Side-chain replacements in a nanobody against an EthD domain-containing protein

The target is an EthD domain-containing protein from Aspergillaceae.

Target sequence: MPFKLLLFVSRLPHISPEAFKSQYEEHITLVKRLAGDTFPLLHKRTYLARTTVDIPPEGATSRNANTPATVLMGQQSDYDYDVIAEITFADQEGFAAFRQKVSAPDAPEAAAELHAHEAKFMDAEKFGIVVVGDVLETKR

Starting nanobody, numbered sequentially along the chain: EVQLVESGGGLVQAGESLRLSCAASGSIRSFFEIGWYRQPPGKQREGVAAIGLWGYATYAESVKGRFAISKANAKNTVYLQMNSLRPEDTAVYYCKVVKGTEEYWGQGTQVTVSS

Folding the sequences together gives this model.
């Protein structure tokens, strides 16, 4: 059975949404190089649409005071993350092999390189990761 | 700056268990890596166990099935449960965290396993 994850990633407060996207896309290239054959079958990034404004909308967080999401229903604070990444492995064993390839203690140099890059753009305080259950689709 | 203090080391006989603790001076929720390293007598420091951003623990092959790393975010504390100890597990055990680009290390706690 496929093993899927959703990652909720927020940018560091002092960088722009554009700089974050550039850094995260570069980061995926780095992950792919370091993981080699253990890289996930799919790594899909879905970025929230944001605009630049002079006056913060009601409910805006300090990070996104001048870069609100385009919220059609809900509150600005509900959409403080910048990207949702959907990651698919063939199974849990594939995910375990990936972790061994890019994590301490087995891969300390790869882990250090990844951490150094993550520190440039990613807010670890706001990082979320969750296992996906069923994926069901209806098409027209 | 993060300060780390290890405790729980000591002298035990082979086959016994120990639980190491590492108290952090700040929140451990957002570290890129939190883990345990050890330095055996006359050898270089080596990794034992870690928890990264992926949320699952990873272990050195020599300790798999015997050691378990865990963390208590509310207490800002990391643990290493060490079971079925062997003389080759004798080492100074260090707690390590990675926050941003910085590594922080504890002063270490001695574990000695006698035959």
């Amino acid at each position: 059975m496929p093993f899927k994850l959703l990652l909720f990633v927020s940018r560091l407060p002092h960088i722009s949404p554009e700089a974050f996207k550039s850094q995260y896309e570069e980061h995926i290239t780095l992950v792919k190089r370091l993981a080699g054959d253990t890289f996930p079958l799919l790594h899909k990034r879905t970025y929230l649409a944001r605009t630049t404004v002079d006056i913060p909308p009601e409910g805006a967080t300090s990070r996104n005071a001048n870069t609100p999401a385009t919220v059609l229903m809900g509150q600005q604070s509900d959409y403080d993350y910048d990207v949702i990444a959907e990651i698919t492995f063939a199974d849990q064993e594939g995910f375990a092999a990936f972790r061994q390839k890019v994590s301490a203690p087995d891969a300390p140099e790869a882990a250090a390189e990844l951490h150094a890059h993550e520190a440039k753009f990613m807010d670890a305080e706001k990082f979320g990761i969750v296992v996906v259950g069923d994926v069901l689709e209806t098409k027209r | 700056e993060v300060q780390l203090v290890e405790s729980g080391g000591g002298l035990v006989q082979a086959g016994e268990s120990l639980r190491l603790s590492c108290a952090a001076s700040g929140s451990i929720r957002s570290f890129f890596e939190i883990g345990w390293y050890r330095q055996p007598p006359g050898k270089q420091r080596e990794g034992v166990a870690a928890i990264g951003l992926w949320g699952y623990a990873t272990y050195a092959e020599s300790v798999k099935g015997r050691f378990a790393i865990s963390k208590a975010n509310a207490k800002n504390t990391v643990y290493l449960q060490m079971n079925s100890l062997r003389p080759e597990d004798t080492a100074v055990y260090y707690c390590k965290v990675v926050k941003g680009t910085e590594e922080y290390w504890g002063q270490g706690t001695q574990v000695t396993v006698s035959s």

All structures and binding effects here are computed estimates that would need confirming by experiment.

Mutant 1. Applied to the starting design, our first baseline, Trp54Val is predicted to disfavor binding. In the binder's CDR2 loop, Trp54 lies against the target's strand residues Leu5, Leu7, Ile87 and Ile129 and helix residues Phe95, Phe98 and Arg99. Valine reaches only Ile129, and contacts gained elsewhere do not compensate. It is probably too small for this largely hydrophobic pocket, and Trp54 stays.

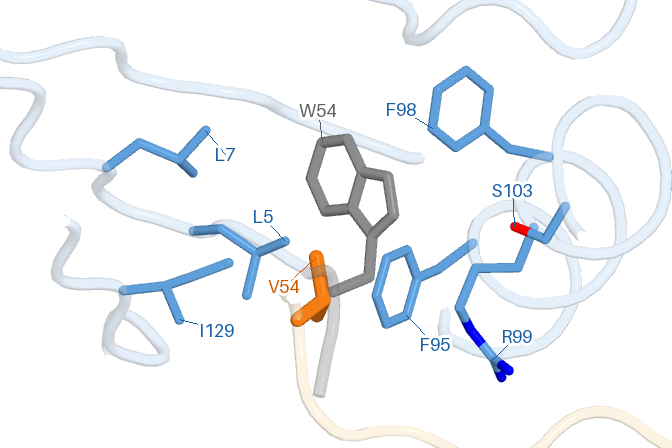
Trp54Val, with the old side chain in gray, the new one in orange, and target residues including Leu5, Phe95, Phe98 and Ile129 in blue. Dashes in these pictures mark polar contacts in a single prediction; some don't hold up in repeat predictions, and the text doesn't count them.

Mutant 2. If you make Tyr59Leu in CDR2, predicted binding stays put. Tyrosine only grazes the target's Pro105 and Asp106, while leucine forms a hydrogen bond through its backbone to target Gln100. Such a bond needs no particular side chain, so the ring may matter little here. The baseline is unchanged.

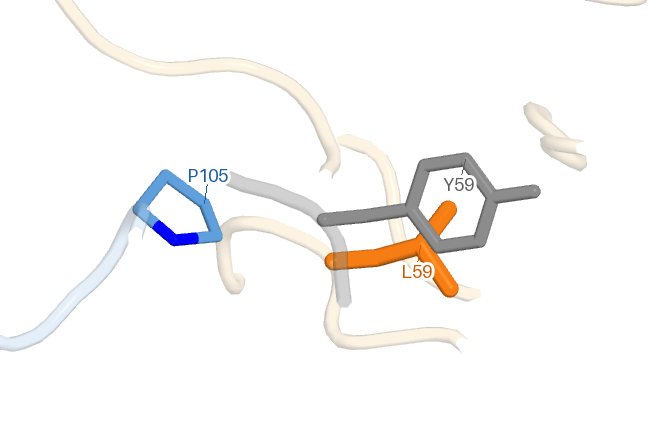
Tyr59Leu beside target Pro105.

Mutant 3. Relative to the baseline, Thr101Asp in CDR3 raises predicted affinity. Threonine brushes the target's Ala116 and Ala119, and aspartate brushes only Ala119. No new hydrogen bond or salt bridge to the target appears, so the contacts do not explain the gain. Asp101 joins the baseline.

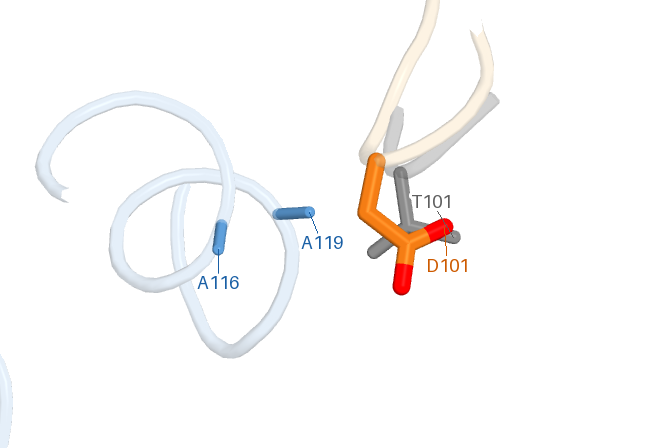
Thr101Asp with target Ala116 and Ala119.

Mutant 4. The prediction for Glu33Phe in CDR1 is a probable impairment, and a large one. The binder's glutamate rests against target His115 and hydrogen-bonds to it. Phenylalanine is bulkier and has no side-chain group to make that bond, which may be the trouble. The mutant cannot be placed reliably on the target, however, so its contacts are unknown. Glu33 stays.

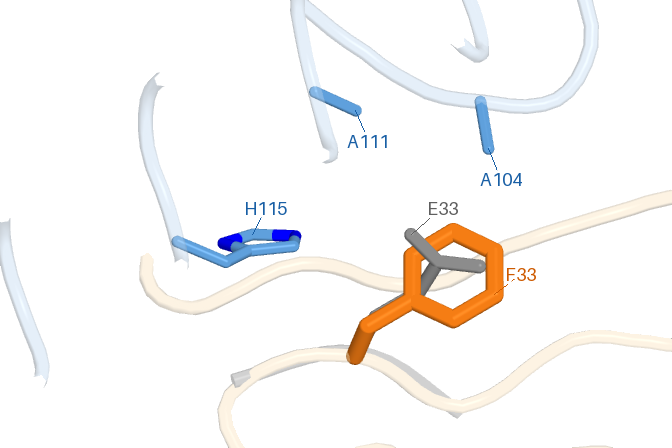
Glu33Phe laid onto the earlier design's pose, with target Ala104, Ala111 and His115.

Mutant 5. Modelled binding after Ala57Tyr in CDR2 is, tentatively, much reduced. Both side chains make only glancing contact with target Arg99, but the binder's Val98, over in CDR3, loses its packing against target His115. The large ring may shift how the nanobody sits, though the local contacts give no clear cause. The replacement is dropped.

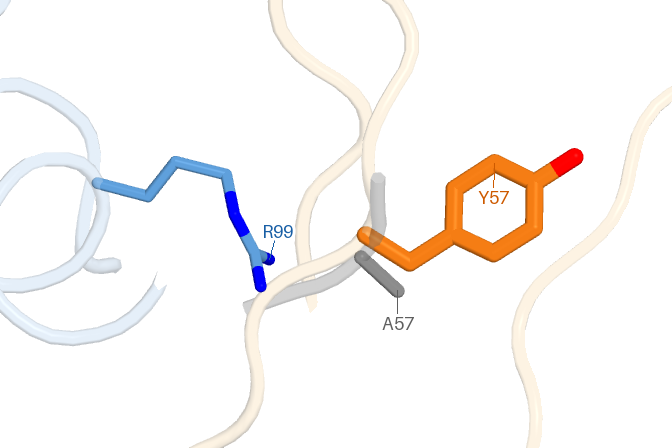
Ala57Tyr near target Arg99.

Mutant 6. Binding-wise, Trp54Val, now made in the baseline carrying Asp101, is predicted to be impaired. Valine touches the target's Phe95 and Ile129 but gives up Leu5, Leu7, Ile87 and Phe98. A new salt bridge from binder Arg29 to target Glu125 does not rescue it. The agreement with mutant 1 suggests that this pocket needs bulk as well as hydrophobicity, and Trp54 is kept.

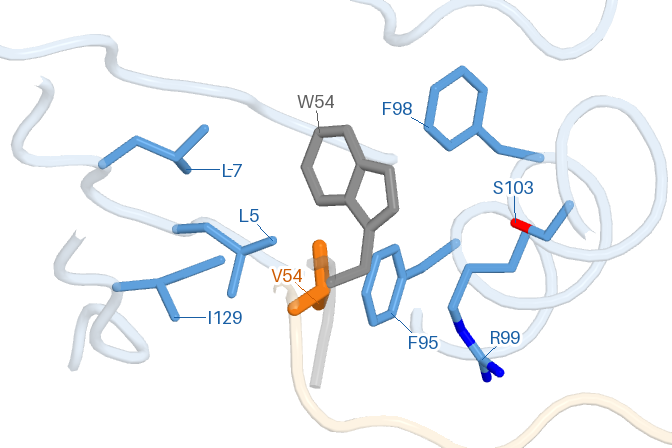
Trp54Val among target residues including Leu5, Leu7, Phe95, Phe98 and Ile129.

Mutant 7. Applied to the baseline, Arg29Tyr in CDR1 is expected to disfavor binding. Arginine only skims target Phe127, and tyrosine finds no lasting partner. Binder Thr58 gains a hydrogen bond to the backbone of target Ala104, without making up the difference. Since Arg29 reaches target Glu125 in some other models, losing its positive charge may be the cost. Arg29 stays.

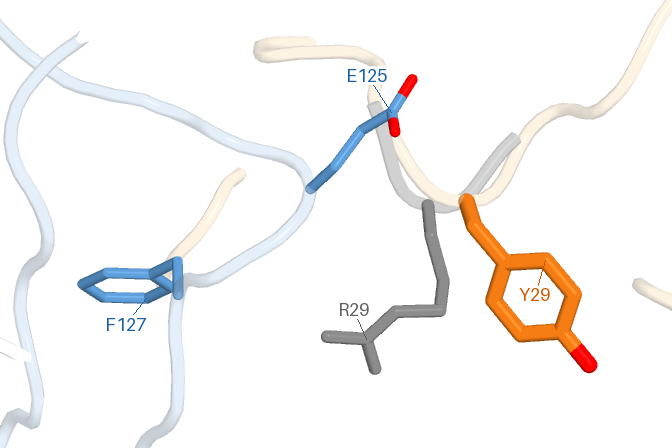
Arg29Tyr with target Glu125 and Phe127.

Mutant 8. If you make Ala57Pro in CDR2, predicted binding goes up. Proline, like alanine, hardly meets target Arg99, so direct contact does not account for the result. Its ring restricts the backbone and may steady the loop in a useful shape, without the bulk that tyrosine brings to this position. Pro57 joins Asp101 in the baseline.

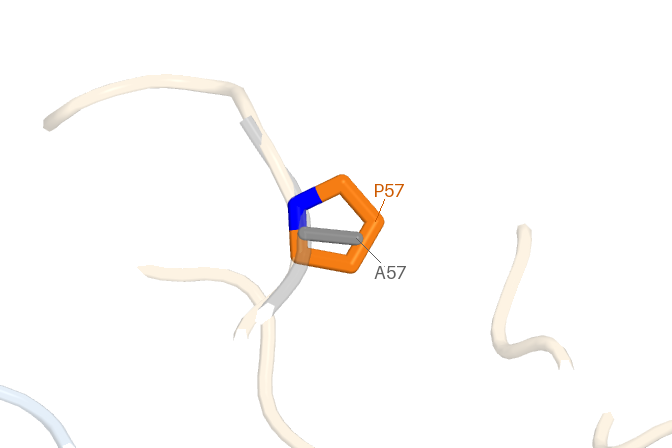
Ala57Pro, with no target residue near enough to be drawn.

Mutant 9. Against this baseline, Gly100Leu in CDR3 sharply lowers computed affinity. Glycine sits lightly by the target's His115 and Ala119, whereas leucine presses against Ala119. Meanwhile, binder Thr58 loses its hold on target Ser103, and binder Tyr59 loses its backbone hydrogen bond to target Gln100. Making room for leucine plausibly displaces CDR2, so a local gain can cost more elsewhere. Gly100 stays.

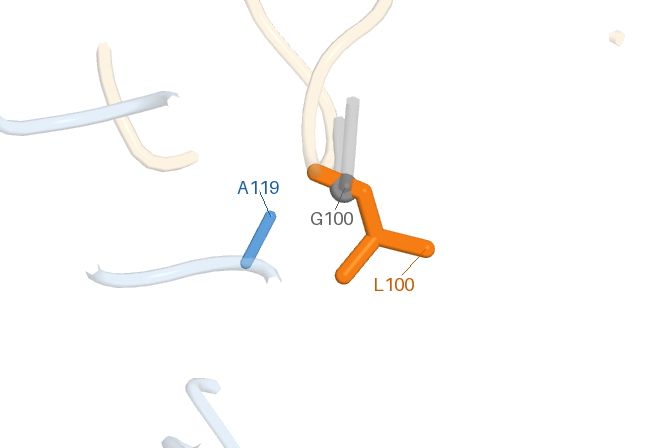
Gly100Leu beside target Ala119.

Mutant 10. Ser30Val in CDR1 is modelled as a probable impairment. Serine lies against target Glu125, and valine adds target Ala124, while binder Thr58 loses its packing with target Ser103. A small hydroxyl side chain may suit the charged neighbor better: in the starting model, Ser30 hydrogen-bonds to that glutamate, which valine's side chain cannot do. The baseline keeps serine.

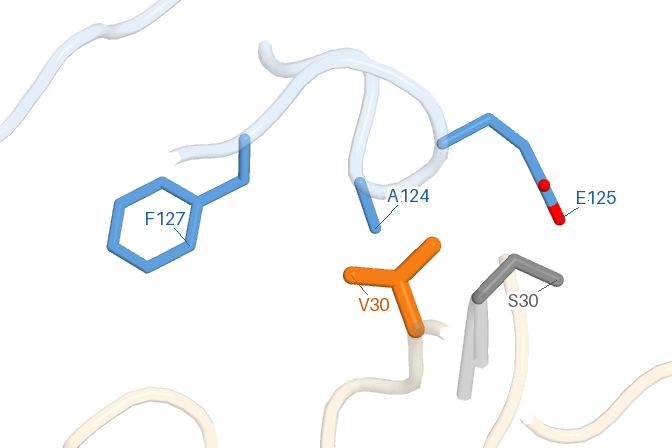
Ser30Val with target Ala124, Glu125 and Phe127.

Mutant 11. Predicted binding after Glu33Asp in CDR1 is, tentatively, far weaker. Aspartate keeps the charge and still touches target His115, but the hydrogen bond is gone. Binder Thr58 also parts from the target's Arg99 and Ser103. Aspartate is one methylene shorter, so, taken with Glu33Phe, this suggests that the position needs both reach and a hydrogen-bonding tip. Glu33 is retained.

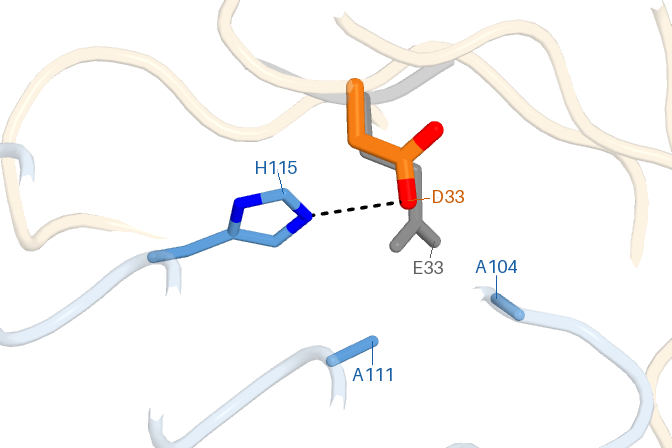
Glu33Asp with target Ala104, Ala111 and His115.

Mutant 12. Binding-wise, the Phe32Asp mutant is predicted to be severely impaired. This CDR1 phenylalanine covers the target's His115, Glu118, Ala119 and Ala124. Aspartate keeps only the packing with His115 and brings a negative charge close to Glu118. Lost surface coverage and charge repulsion probably both contribute, and the replacement is dropped.

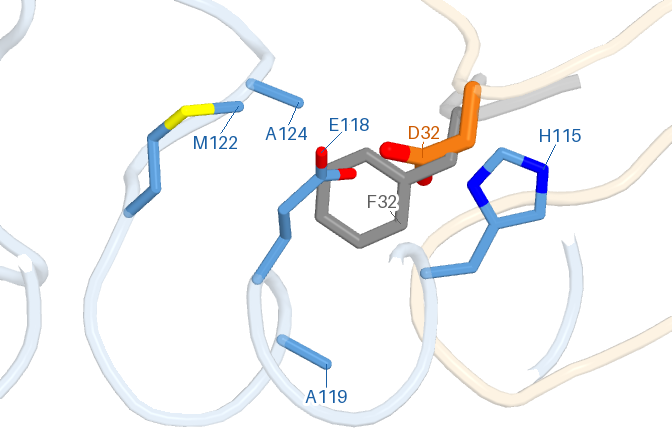
Phe32Asp with target His115, Glu118, Ala119, Met122 and Ala124.

Mutant 13. Applied to the baseline, Phe32Tyr is computed to be about binding-neutral. Tyrosine preserves the ring's contacts, adds target Met122, and hydrogen-bonds to the target backbone at Glu118 and Met122. Its own backbone also bonds to target His115. However, binder Glu33 loses its hydrogen bond to that histidine, and binder Val98 loses its packing there. Gains and losses appear to cancel, and Phe32 stays.

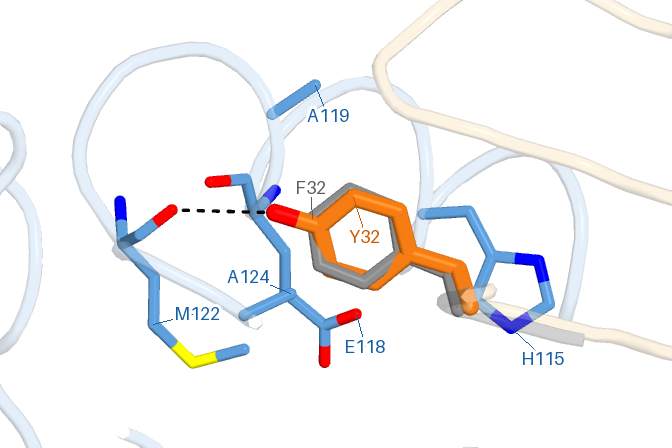
Phe32Tyr with target His115, Glu118, Ala119, Met122 and Ala124.

Mutant 14. If you make Thr58Trp in CDR2, predicted binding goes down steeply. Threonine fits against the target's Arg99 and Ser103 and hydrogen-bonds to the Ser103 backbone. Tryptophan instead leans on target Pro105. The bonds from binder Glu33 to target His115 and from binder Tyr59 to target Gln100 also disappear, suggesting that the big ring unsettles much of the interface. Thr58 is kept.

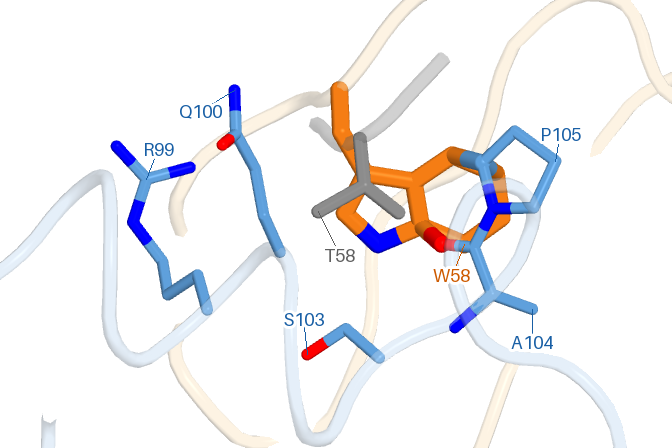
Thr58Trp with target Arg99, Gln100, Ser103, Ala104 and Pro105.

Mutant 15. Compared with the baseline, Phe32Ile lowers modelled affinity. Isoleucine holds on to target His115 but misses Glu118, Ala119 and Ala124. The penalty is milder than with aspartate, perhaps because there is no charge repulsion. Together, the replacements at this position point to a preference for a broad aromatic ring, and Phe32 remains.

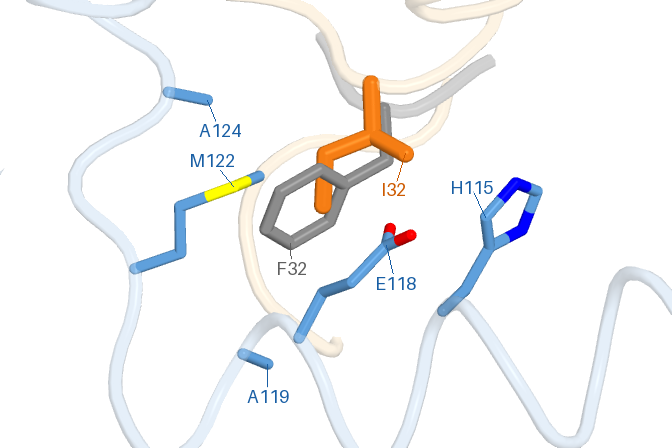
Phe32Ile with target His115, Glu118, Ala119, Met122 and Ala124.

Mutant 16. The prediction for Tyr56Asp in CDR2 is a probable wash. Both residues sit against the target's Phe95 and Arg99, and aspartate adds a salt bridge to Arg99. Binder Leu53 also gains contact with target Ala124, and binder Trp54 with target Phe127. The cost of stripping water from a charge beside a phenyl ring may offset these gains. The baseline is unchanged.

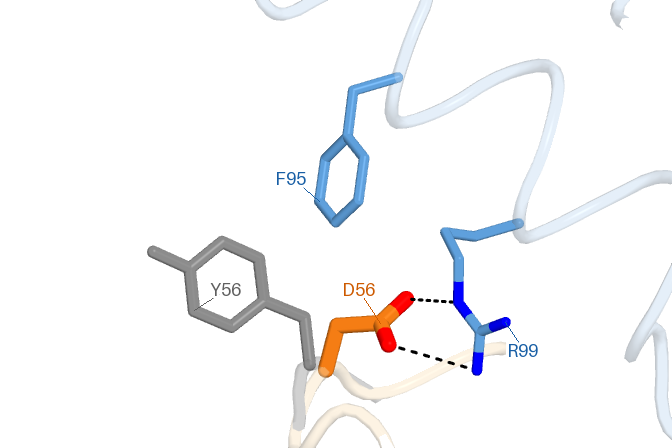
Tyr56Asp with target Phe95 and Arg99.

Mutant 17. Predicted binding after Tyr56Val is tentatively improved. Valine keeps the contacts with the target's Phe95 and Arg99. Binder Ser30 and Leu53 now reach target Ala124, and binder Trp54 reaches target Phe127. A smaller residue may let the loops settle closer. Aspartate brings most of the same gains without a net benefit, so valine's nonpolar character probably matters too. Val56 is carried forward.

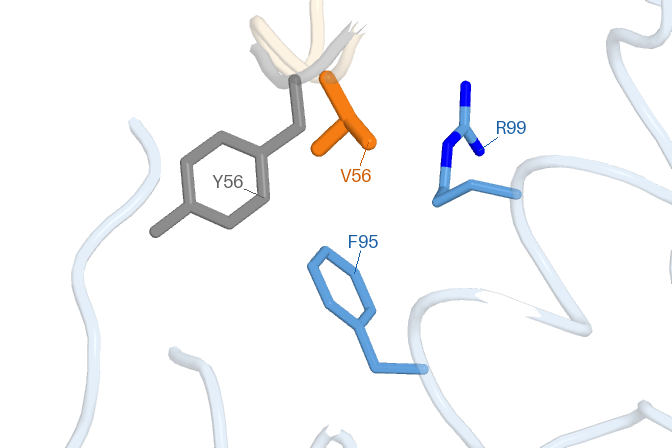
Tyr56Val with target Phe95 and Arg99.

The best design overall combines Tyr56Val, Ala57Pro and Thr101Asp. It is predicted to bind far better than the starting nanobody, and its interface is modelled with confidence.

Final sequence: EVQLVESGGGLVQAGESLRLSCAASGSIRSFFEIGWYRQPPGKQREGVAAIGLWGVPTYAESVKGRFAISKANAKNTVYLQMNSLRPEDTAVYYCKVVKGDEEYWGQGTQVTVSS

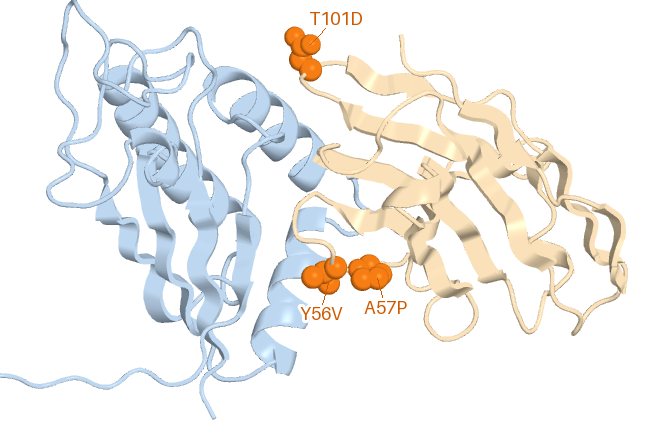
The whole final complex, with the target in pale blue, the binder in pale orange and the side chains that differ from the start as orange spheres.

For this target, the predictions favor a binder with two aromatic anchors. Tryptophan at 54 fills the hydrophobic pocket between the target's strands and helix, and phenylalanine or tyrosine at 32 covers the patch around target His115 and Ala119. They also favor polar residues of closely matched size: glutamate at 33 for target His115, threonine at 58 for the backbone of target Ser103, and serine at 30 beside target Glu125.

Around these, the models prefer a compact, nonpolar valine at binder position 56 and glycine at 100. Proline at 57, aspartate at 101 and arginine at 29 are also favored, although they make little direct contact, and position 59 tolerates leucine. The predictions argue against shrinking either anchor, placing negative charge next to target Glu118, shortening the binder's Glu33 or making it aromatic, and putting bulky side chains at binder positions 57, 58 or 100.